Target, a DUF4325 domain-containing protein from Rhodospirillales: MATIKIKIYDVVGGGEFVDTSDGHKVHDLVAKAIESGDVADLSFQGGTQIITAFTNAAIGQLYNEFSEDEIRRHLRLTDLPDGFSDTLVKSINRAKRYFANKDDADSIEENE

Starting antibody Fv, heavy and light variable domains: VH: QVQLQQSGPELVKPGASVKISCKASGYLGPSDSISWVKQRPGEGPEWIGRIIISIDLQSSTGKFKDKATLTADKSSNTAYIHLSSLTSEDSAVYFCARKGDHGGFAYWGQGTTLTVSS VL: DIQMTQSPASLSASVGEAVTITCRLSENVGNEFAWYQQKQGKSPQLLVYRASSLEEGVPSRFSGSGSGTQFSLKINSLQPEDFGTYYCQHYYGYMYTFGGGTKLEIK

A model of the two together, with the target as the first chain:
């Protein structure tokens, strides 16, 4: 198990974390680390603005592909400004709501 | 109105691991976090990192990344700090703390004394 | 990293006197700054947030001032319960950094 440093500033090319396409690039790097059994160290250093268009793509989509437990074990946030937390939590909670019915249905089918 | 109750003191041998808990009572907003702070005798407090309880994701500066892992159990409103590969340098009081509405740590746990001794 | 220097490291004063504790920082933190009091064996207690706002329940003899790179805590007319250790803290950006402390002792 290795730690894979992902600096959002370098992926985006600046401090405005606002573009969905940049969000997809960050998502793909994080997902690759999780699939490899590594820890994604996702750094927000240099960030000046963040919106849900970015966080939905970058982080919210992980909850479609991985369990909450996998994400908790394999994703670490570093240099996260307090002001970014609200946007991030909105995206994660939105993603969890979208997948709740799927997880319940899958669980019921498996118990049969 | 928020109260933070920590687990009791720990005496452990070098090389061991320990888990300290911090149970929050009262209301926590969906983006609220619990911070962990280390204080060695005679020294000022040192921020370790925070855990956002609702999503069970930690945030830190990386200094403690190989020493401390922060987790949460959202069903019980409890935050945890897991300390590994303990040495005498890890002997300290560990506090959990929460920001007030206007900044600053307005709410503190009572502290958990960790003693690492051979 | 933002460097912080809290001074003095220790201070002796009598009940009824006024004292001032200062913190200087290497970078501008705006008003994202706080002061704490800590009694022996207890957790820190928030006194001032946003550089100059008193936390609820804190006596009016405490006041915070400053902005940017220099901040002060003043205690007017010291009371017996004011002796202990004081810490400054910035919470600018993604960092929470405490000063080295000022031990305030009875003279």
């Amino acid at each position: 198990m290795a730690t894979i440093k992902i600096k959002i500033y370098d992926v985006v090319g600046g401090g405005e974390f606002v573009d969905t396409s940049d969000g997809h690039k960050v998502h793909d790097l994080v997902a690759k680390a999780i699939e490899s059994g590594d820890v994604a160290d996702l750094s927000f250093q240099g960030g000046t603005q963040i919106i849900t268009a970015f966080t939905n793509a970058a982080i919210g989509q992980l909850y479609n592909e991985f369990s909450e437990d996998e994400i908790r074990r394999h994703l670490r946030l570093t240099d996260l400004p307090d002001g970014f937390s609200d946007t991030l939590v909105k995206s994660i909670n939105r993603a969890k709501r979208y997948f709740a019915n799927k997880d319940d249905a899958d669980s019921i089918e498996e118990n049969e | 109105q928020v109260q933070l109750q920590q687990s009791g003191p720990e005496l452990v041998k070098p090389g061991a691991s320990v888990k300290i808990s911090c149970k929050a009572s009262g209301y926590l907003g969906p983006s609220d976090s619990i911070s962990w702070v280390k204080q060695r005798p005679g020294e000022g407090p040192e921020w370790i990192g925070r855990i956002i309880i609702s999503i069970d994701l930690q945030s830190s500066t990386g200094k403690f990344k190989d020493k401390a892992t922060l987790t949460a159990d959202k069903s019980s409103n409890t935050a945890y700090i897991h300390l590994s590969s303990l040495t005498s340098e890890d002997s300290a009081v560990y506090f959990c703390a929460r920001k007030g509405d206007h900044g600053g740590f307005a709410y503190w746990g009572q502290g958990t004394t960790l003693t690492v001794s051979s | 990293d933002i460097q912080m220097t809290q001074s003095p490291a220790s201070l002796s004063a009598s009940v009824g006197e006024a004292v001032t504790i200062t913190c200087r920082l290497s970078e501008n933190v705006g008003n994202e700054f706080a002061w704490y009091q800590q009694k022996q064996g207890k957790s820190p207690q928030l006194l001032v947030y946003r550089a100059s706002s008193l936390e609820e329940g804190v006596p009016s003899r405490f006041s915070g001032s400053g902005s940017g790179t220099q901040f002060s805590l003043k205690i007017n007319s010291l009371q017996p319960e004011d002796f202990g250790t004081y810490y400054c803290q910035h919470y600018y950006g993604y960092m929470y950094t405490f000063g080295g402390g000022t031990k305030l002792e009875i003279k």

The site centers on target residues Leu75 to Asp82, which run from a strand into a loop and on to the start of a helix. Helical residues flank this stretch, with Arg72 on one side and Asp86, Val89 and Ile92 on the other. The starting antibody lays heavy CDR-H2 along the strand, pairing backbone with backbone, while light CDR-L3 meets the loop. Heavy Arg50, heavy Lys99 and light Tyr96 converge on target Asp82.

Numbering runs sequentially along each chain, not by an antibody scheme. Antibody residues are called heavy or light, and each step is compared with the parent sequence, the best design up to that point. All structures and outcomes here come from computation, and no affinity has been measured.

Step 1, heavy S59R/light Y96L, is expected to be a much weaker binder. In the parent sequence, heavy Ser59 of CDR-H2 rests against target Leu77 and Leu80, and light Tyr96 of CDR-L3 hydrogen-bonds to target Asp82. The variant cannot be placed reliably on the target, so its contacts are unknown. Arginine may be too large and too charged for a spot beside leucines, and leucine has no hydroxyl to offer Asp82. Either substitution could be responsible, and neither is kept.

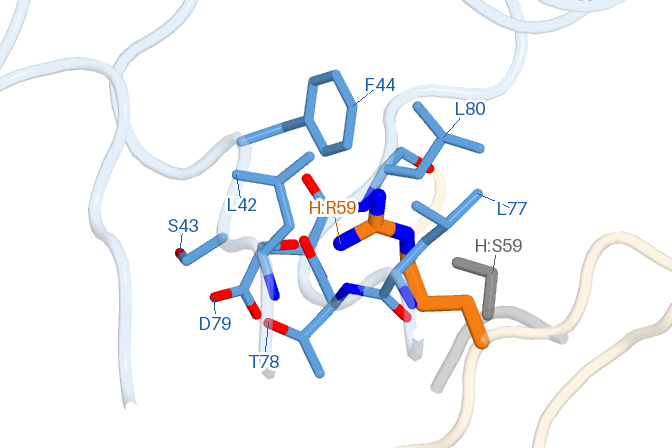
Heavy S59R laid onto the parent pose near target Leu77, Thr78, Asp79 and Leu80, with the old side chain gray, the new one orange and target residues blue. These views use one predicted model apiece and draw its polar contacts as dashes; the description keeps to bonds found in a majority of the models.

Step 2 combines heavy G104A/light G93R and is predicted to boost binding. Heavy position 104, in CDR-H3, makes no consistent contact as either glycine or alanine. Light Gly93, in CDR-L3, only grazes target Pro81 and Asp82, and the arginine finds no lasting partner in this model. The contacts therefore do not explain the gain. Replacing glycines may stiffen the loops, but that is conjecture, and the credit cannot be divided. Both substitutions enter the parent sequence.

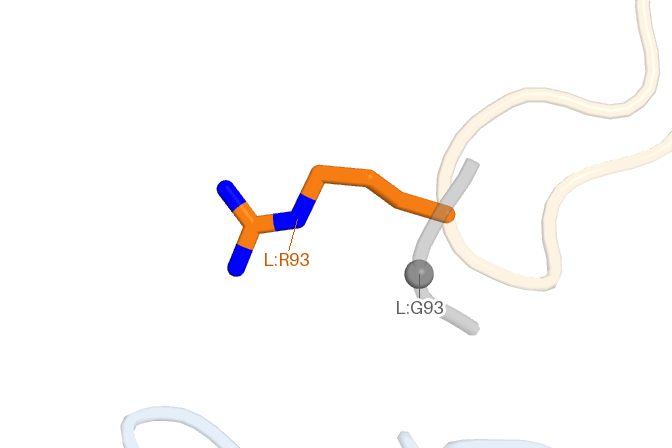
Light G93R, with no target residue near enough to be drawn.

In step 3, heavy D56G/L57V is predicted to diminish binding sharply. Heavy Asp56 lies against target Arg72 and forms a salt bridge with it, whereas glycine hardly reaches that residue. Next door in CDR-H2, the shorter valine keeps the contact with target Leu77 but lacks the one that heavy Leu57 makes with Leu75. The hydrogen bond from heavy framework Thr69 to target Arg76 also disappears. Charge pairing and hydrophobic reach are lost together, so either may matter. The parent sequence stands.

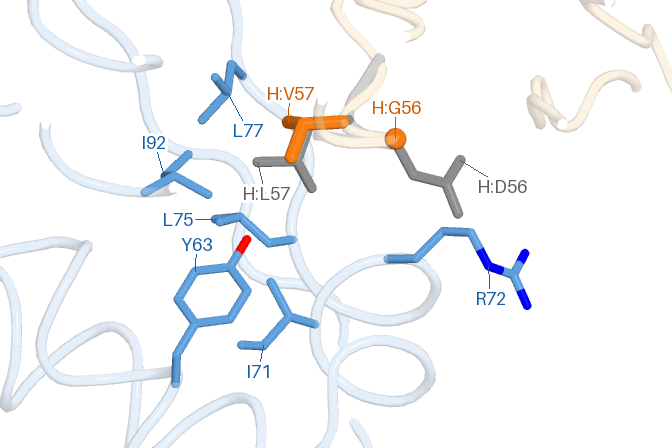
Heavy D56G/L57V with target Tyr63, Ile71, Arg72, Leu75, Leu77 and Ile92.

Step 4, heavy S54I, is expected to be a weaker binder. Heavy Ser54 sits in CDR-H2 at the edge of the site, just brushing target Val89, Asn93 and Lys96. Isoleucine brushes only Val89 and Asn93 and gains no real packing. A greasy side chain may be poorly suited to this partly polar rim, though such faint contacts offer little explanation. Serine stays.

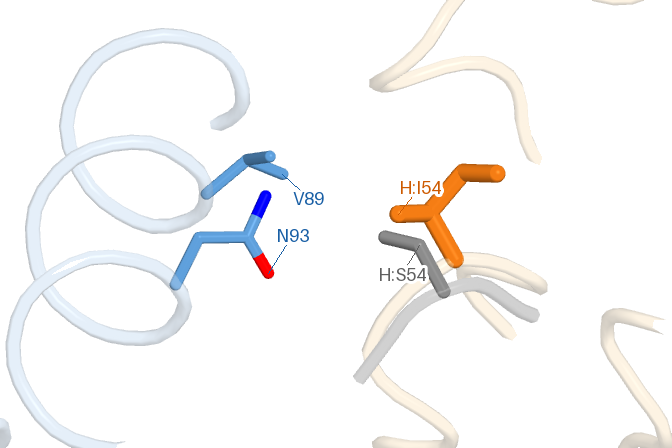
Heavy S54I beside target Val89 and Asn93.

Step 5 introduces light M95S, which is predicted to boost binding. Neither methionine nor serine at this CDR-L3 position has a persistent contact with the target. The visible change lies elsewhere: the backbone hydrogen bond between heavy framework Ser60 and target Asp79, seen in the starting design, reappears. The effect is probably indirect, perhaps because the smaller side chain lets the neighboring loops settle differently. Light Ser95 joins the parent sequence.

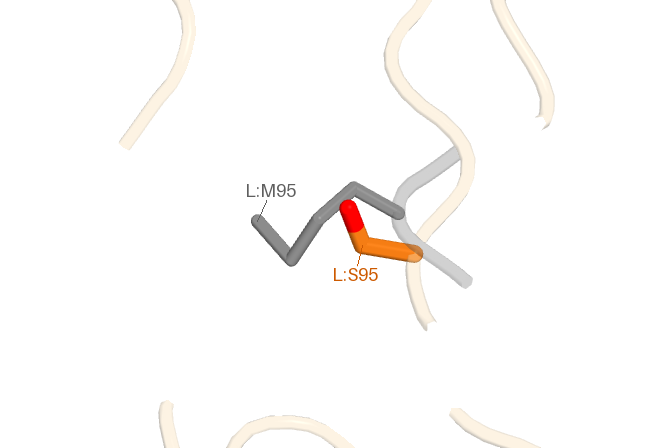
Light M95S, which has no target residue close enough to show.

With heavy L57Y/light R93L, step 6 is expected to be a far weaker binder. In the current parent sequence, heavy Leu57 nestles against target Leu77, and light Arg93 skims Pro81 and Asp82. No dependable binding arrangement emerges for the variant. Tyrosine may be too bulky and polar for the leucine's place, while the light substitution removes a positive charge near an acidic residue. The two effects cannot be separated, and both substitutions are dropped.

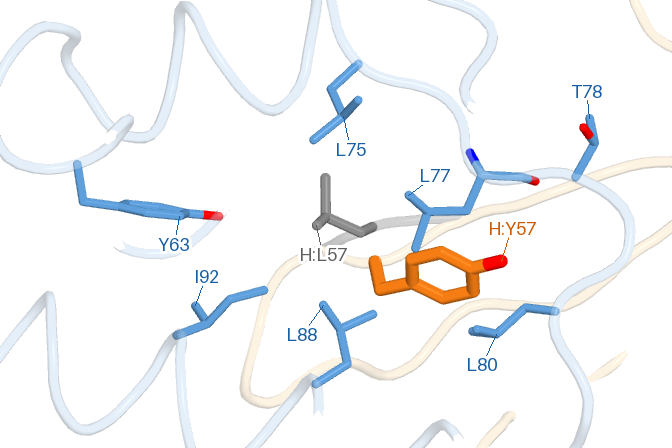
Heavy L57Y superimposed on the parent pose, among target Tyr63, Leu75, Leu77, Leu80 and Ile92.

Step 7, heavy K99L, is predicted to diminish binding greatly. Heavy Lys99 reaches from CDR-H3 to make a salt bridge with target Asp82. Leucine, shorter and uncharged, holds no regular contact with the target, and the backbone bond between heavy Ser60 and target Asp79 goes as well. Because this substitution comes alone, it is good evidence that the lysine matters, most likely by answering the charge of Asp82. Lysine is retained.

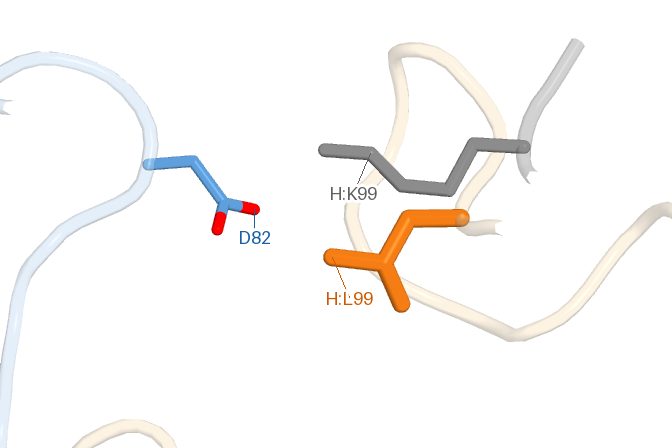
Heavy K99L and target Asp82.

For step 8, light Y94H, the expectation is a much weaker binder. Light Tyr94 of CDR-L3 lies across target Asp79, Leu80 and Pro81. Histidine's contacts shift to Leu80, Pro81 and Asp82, and light Tyr96 loses its hydrogen bond to Asp82. Heavy Ser59 leaves target Leu80, and heavy Ser60 loses its backbone bond to Asp79. New hydrogen bonds, from the heavy Ile55 backbone to target Lys96 and from heavy Ser59 to the Leu77 backbone, do not compensate. The smaller, more polar ring seems to cover the loop less well, and it is not adopted.

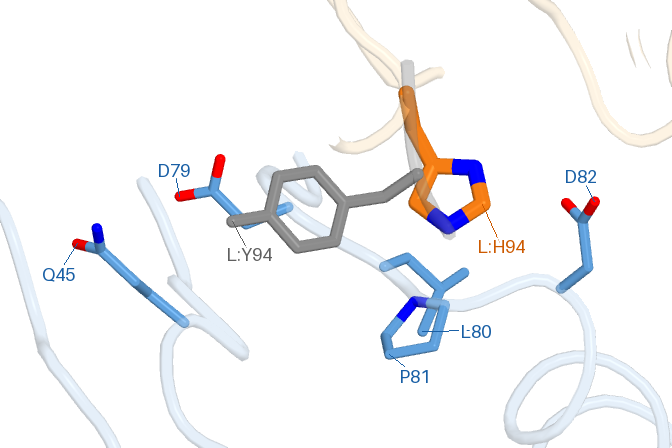
Light Y94H with target Gln45, Asp79, Leu80, Pro81 and Asp82.

Step 9, heavy D56W, is predicted to diminish binding by a wide margin. Tryptophan still lies against target Arg72, as the aspartate does, but the salt bridge is gone. An aromatic ring can stack well with arginine, yet here that appears to be a poor exchange for a negative charge. This also suggests that losing the aspartate contributes to the outcome of step 3. The parent sequence keeps heavy Asp56.

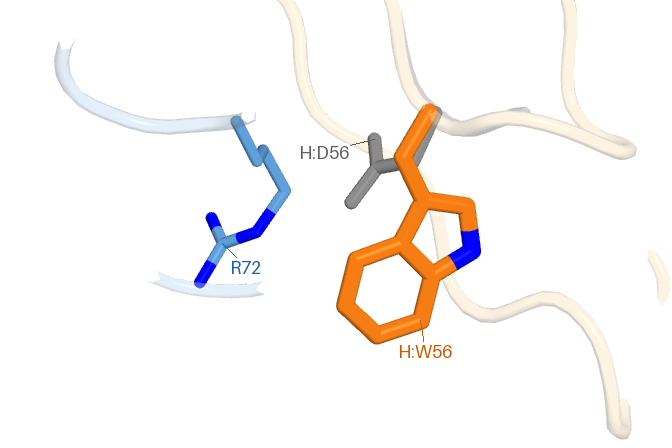
Heavy D56W next to target Arg72.

In step 10, heavy S59N is expected to be a weaker binder. Heavy Ser59 now rests against target Leu80, whereas asparagine touches Leu77 and Thr78 instead. The adjacent backbone bond from heavy Ser60 to target Asp79 is lost. A plausible reading is that there is little room where the two backbones run together, so a larger side chain disturbs their pairing. Asparagine is set aside.

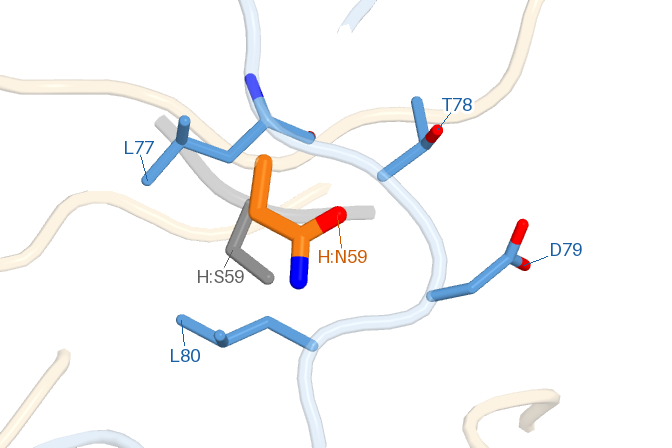
Heavy S59N alongside target Leu77, Thr78, Asp79 and Leu80.

Step 11 makes light Y94K and is predicted to diminish binding severely. Where tyrosine covers target Asp79 to Pro81, the lysine variant yields no trustworthy placement from which to read contacts. A positive charge might seem attractive near Asp79 and Asp82, but a thin, flexible chain probably cannot replace the broad surface of a ring. Tyrosine remains.

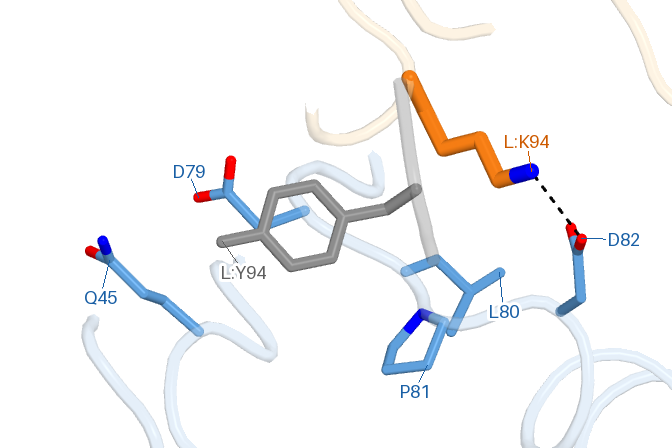
Light Y94K near target Gln45, Asp79, Leu80, Pro81 and Asp82.

Step 12, heavy I55L/Q58V, is expected to be a far weaker binder. In the parent CDR-H2, heavy Ile55 fits against Val89 and Ile92 on the target helix. Heavy Gln58 lies along target Arg76 and shares a backbone hydrogen bond with Leu77. The variant's position on the target is too uncertain to interpret. Leucine changes the shape of a hydrophobic contact, and valine shortens the side chain beside Arg76, but which matters more is unresolved. Neither is carried forward.

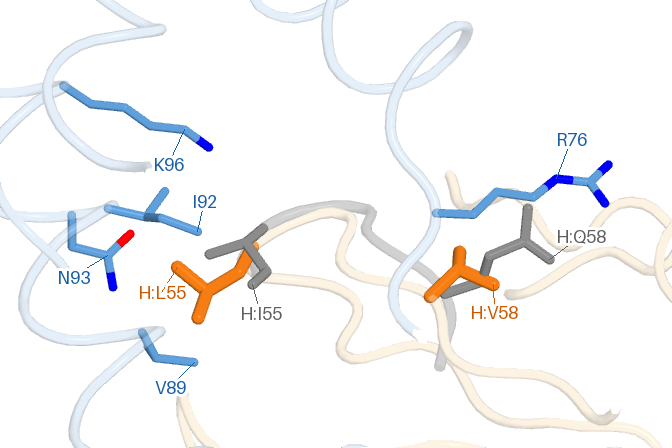
Heavy I55L/Q58V overlaid on the parent pose, with target Arg76, Val89, Ile92, Asn93 and Lys96.

Light Y94M, in step 13, is predicted to diminish binding. Methionine preserves the tyrosine's contacts with target Asp79 and Pro81 but not the one with Leu80. The loss is milder than with histidine or lysine, which suggests that a long nonpolar side chain supplies part of what tyrosine provides. The parent sequence is unchanged.

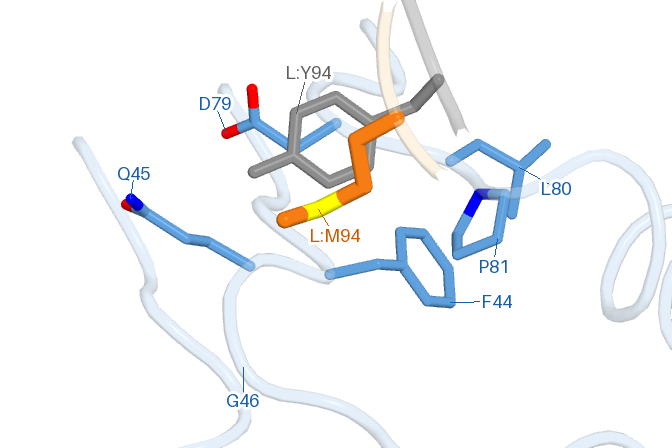
Light Y94M with target Gln45, Asp79, Leu80 and Pro81.

Step 14 pairs heavy Q58N/light Y94L and is expected to be a much weaker binder. The shorter asparagine keeps the backbone bond to target Leu77 but no longer lies along Arg76. Light Leu94 touches only Pro81, giving up Asp79 and Leu80. Heavy Ser59 also comes away from target Leu80, and heavy Ser60 loses its backbone bonds to Leu77 and Asp79. The interface appears to loosen along both strand and loop, although neither substitution can be blamed alone. Both are discarded.

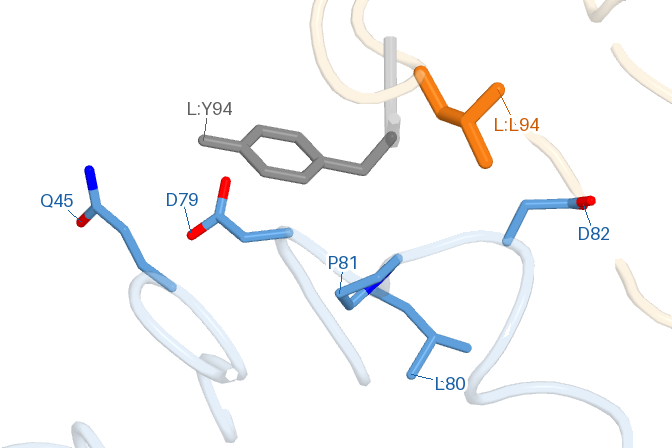
Light Y94L beside target Gln45, Asp79, Leu80, Pro81 and Asp82.

Step 15, heavy S59G, is predicted to boost binding substantially. Glycine gives up the serine's contact with target Leu80 and only skims Arg76, Leu77 and Thr78, but its surroundings reorganize. Heavy Arg50 trades its hydrogen bond to the Leu80 backbone and its salt bridge with Asp82 for a hydrogen bond to the Leu77 backbone. Heavy Leu57 gains contact with target Ile71, and the heavy Ile55 backbone bonds to target Lys96, while heavy Ser60 loses its backbone bond to Leu77.

Removing the side chain probably gives CDR-H2 the room or flexibility to seat better. That fits the predicted losses with asparagine and, less directly, with arginine at this position. Heavy Gly59 becomes part of the parent sequence.

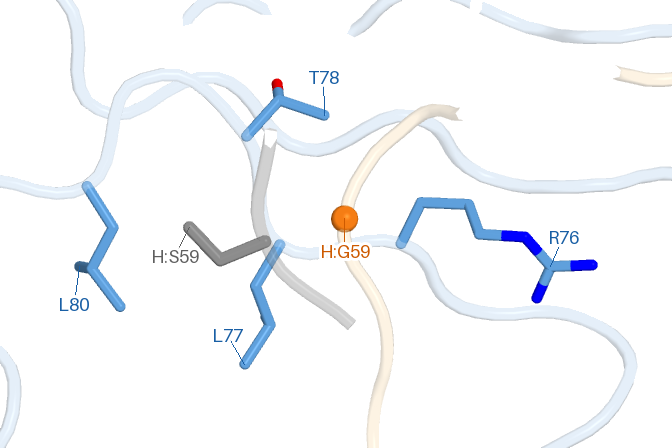
Heavy S59G with target Arg76, Leu77, Thr78 and Leu80.

In step 16, heavy D56L/L57N is predicted to diminish binding steeply. Leucine at 56 stays against target Arg72 but cannot form the salt bridge. Asparagine at 57 still touches target Leu77 and hydrogen-bonds to the backbone of Leu75 and Leu77, but it lacks the contact with Ile71. The bond between heavy Ile55 and target Lys96 is also lost. The new hydrogen bonds apparently do not repay the combined loss of charge pairing and hydrophobic contact, and the parent sequence stands.

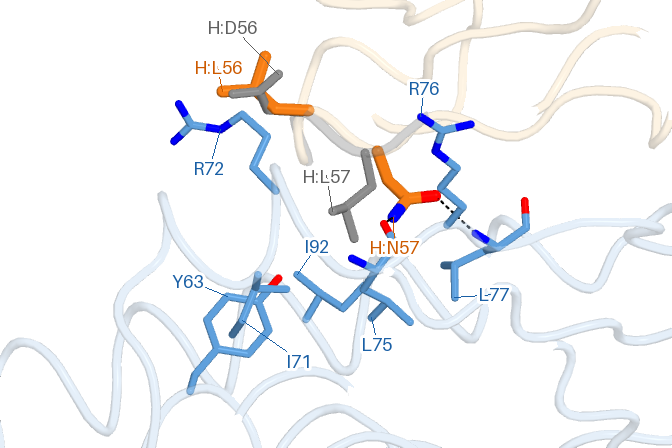
Heavy D56L/L57N among target Tyr63, Ile71, Arg72, Leu75, Leu77 and Ile92.

Step 17, heavy L57R, is expected to be a far weaker binder. Heavy Leu57 sits against target Ile71 and Leu77, and with arginine there the model finds no convincing way to dock the antibody. A long, positive side chain is probably unwelcome in this hydrophobic patch, especially with target Arg72 nearby. The variants carrying valine, tyrosine and asparagine here are consistent with a preference for leucine's size and nonpolar character, though each includes another substitution. Leucine is kept.

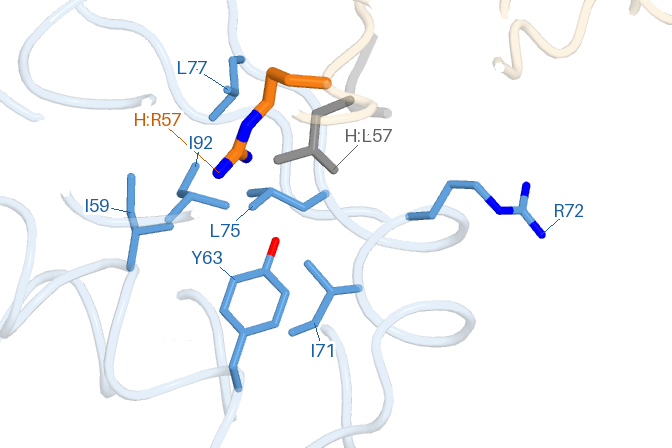
Heavy L57R placed on the parent pose, near target Tyr63, Ile71, Arg72, Leu75, Leu77 and Ile92.

The best design overall is that of step 15, which carries heavy S59G/G104A and light G93R/M95S. It is expected to be a much stronger binder than the starting antibody, and its interface is modelled with confidence.

Final sequence: VH: QVQLQQSGPELVKPGASVKISCKASGYLGPSDSISWVKQRPGEGPEWIGRIIISIDLQGSTGKFKDKATLTADKSSNTAYIHLSSLTSEDSAVYFCARKGDHGAFAYWGQGTTLTVSS VL: DIQMTQSPASLSASVGEAVTITCRLSENVGNEFAWYQQKQGKSPQLLVYRASSLEEGVPSRFSGSGSGTQFSLKINSLQPEDFGTYYCQHYYRYSYTFGGGTKLEIK

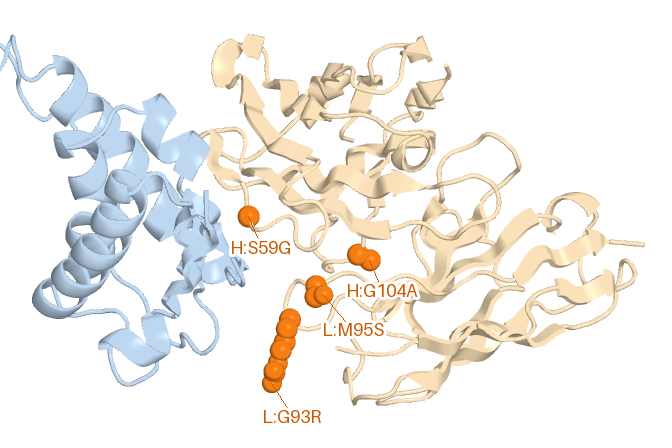
The whole final complex, with the target pale blue, the antibody pale orange and the side chains that differ from the start as orange spheres.

The predictions favor a binder that follows the target strand closely and answers the charges on either side. Heavy Asp56 supplies a negative charge for target Arg72, and heavy Lys99 a positive one for Asp82. Heavy Leu57 gives Ile71 and Leu77 a medium-sized aliphatic partner. Light Tyr94 covers Leu80 and Pro81 and, in the final model, hydrogen-bonds to the Asp82 backbone. Along the strand, heavy Gln58 lies against Arg76 and joins heavy Arg50 in bonding to the Leu77 backbone, with glycine favored at heavy 59. On the helix, heavy Ile55 meets Val89 and Ile92 and heavy Ser31 bonds to Asp86, although neither is varied on its own.

The predictions disfavor removing the charge at heavy 56 or 99, enlarging heavy 59, placing a charged residue at heavy 57 or isoleucine at heavy 54, and replacing the tyrosine at light 94. They also reward some substitutions just outside the contact surface, light Ser95 and the pair of heavy Ala104 and light Arg93, for reasons the contacts do not settle.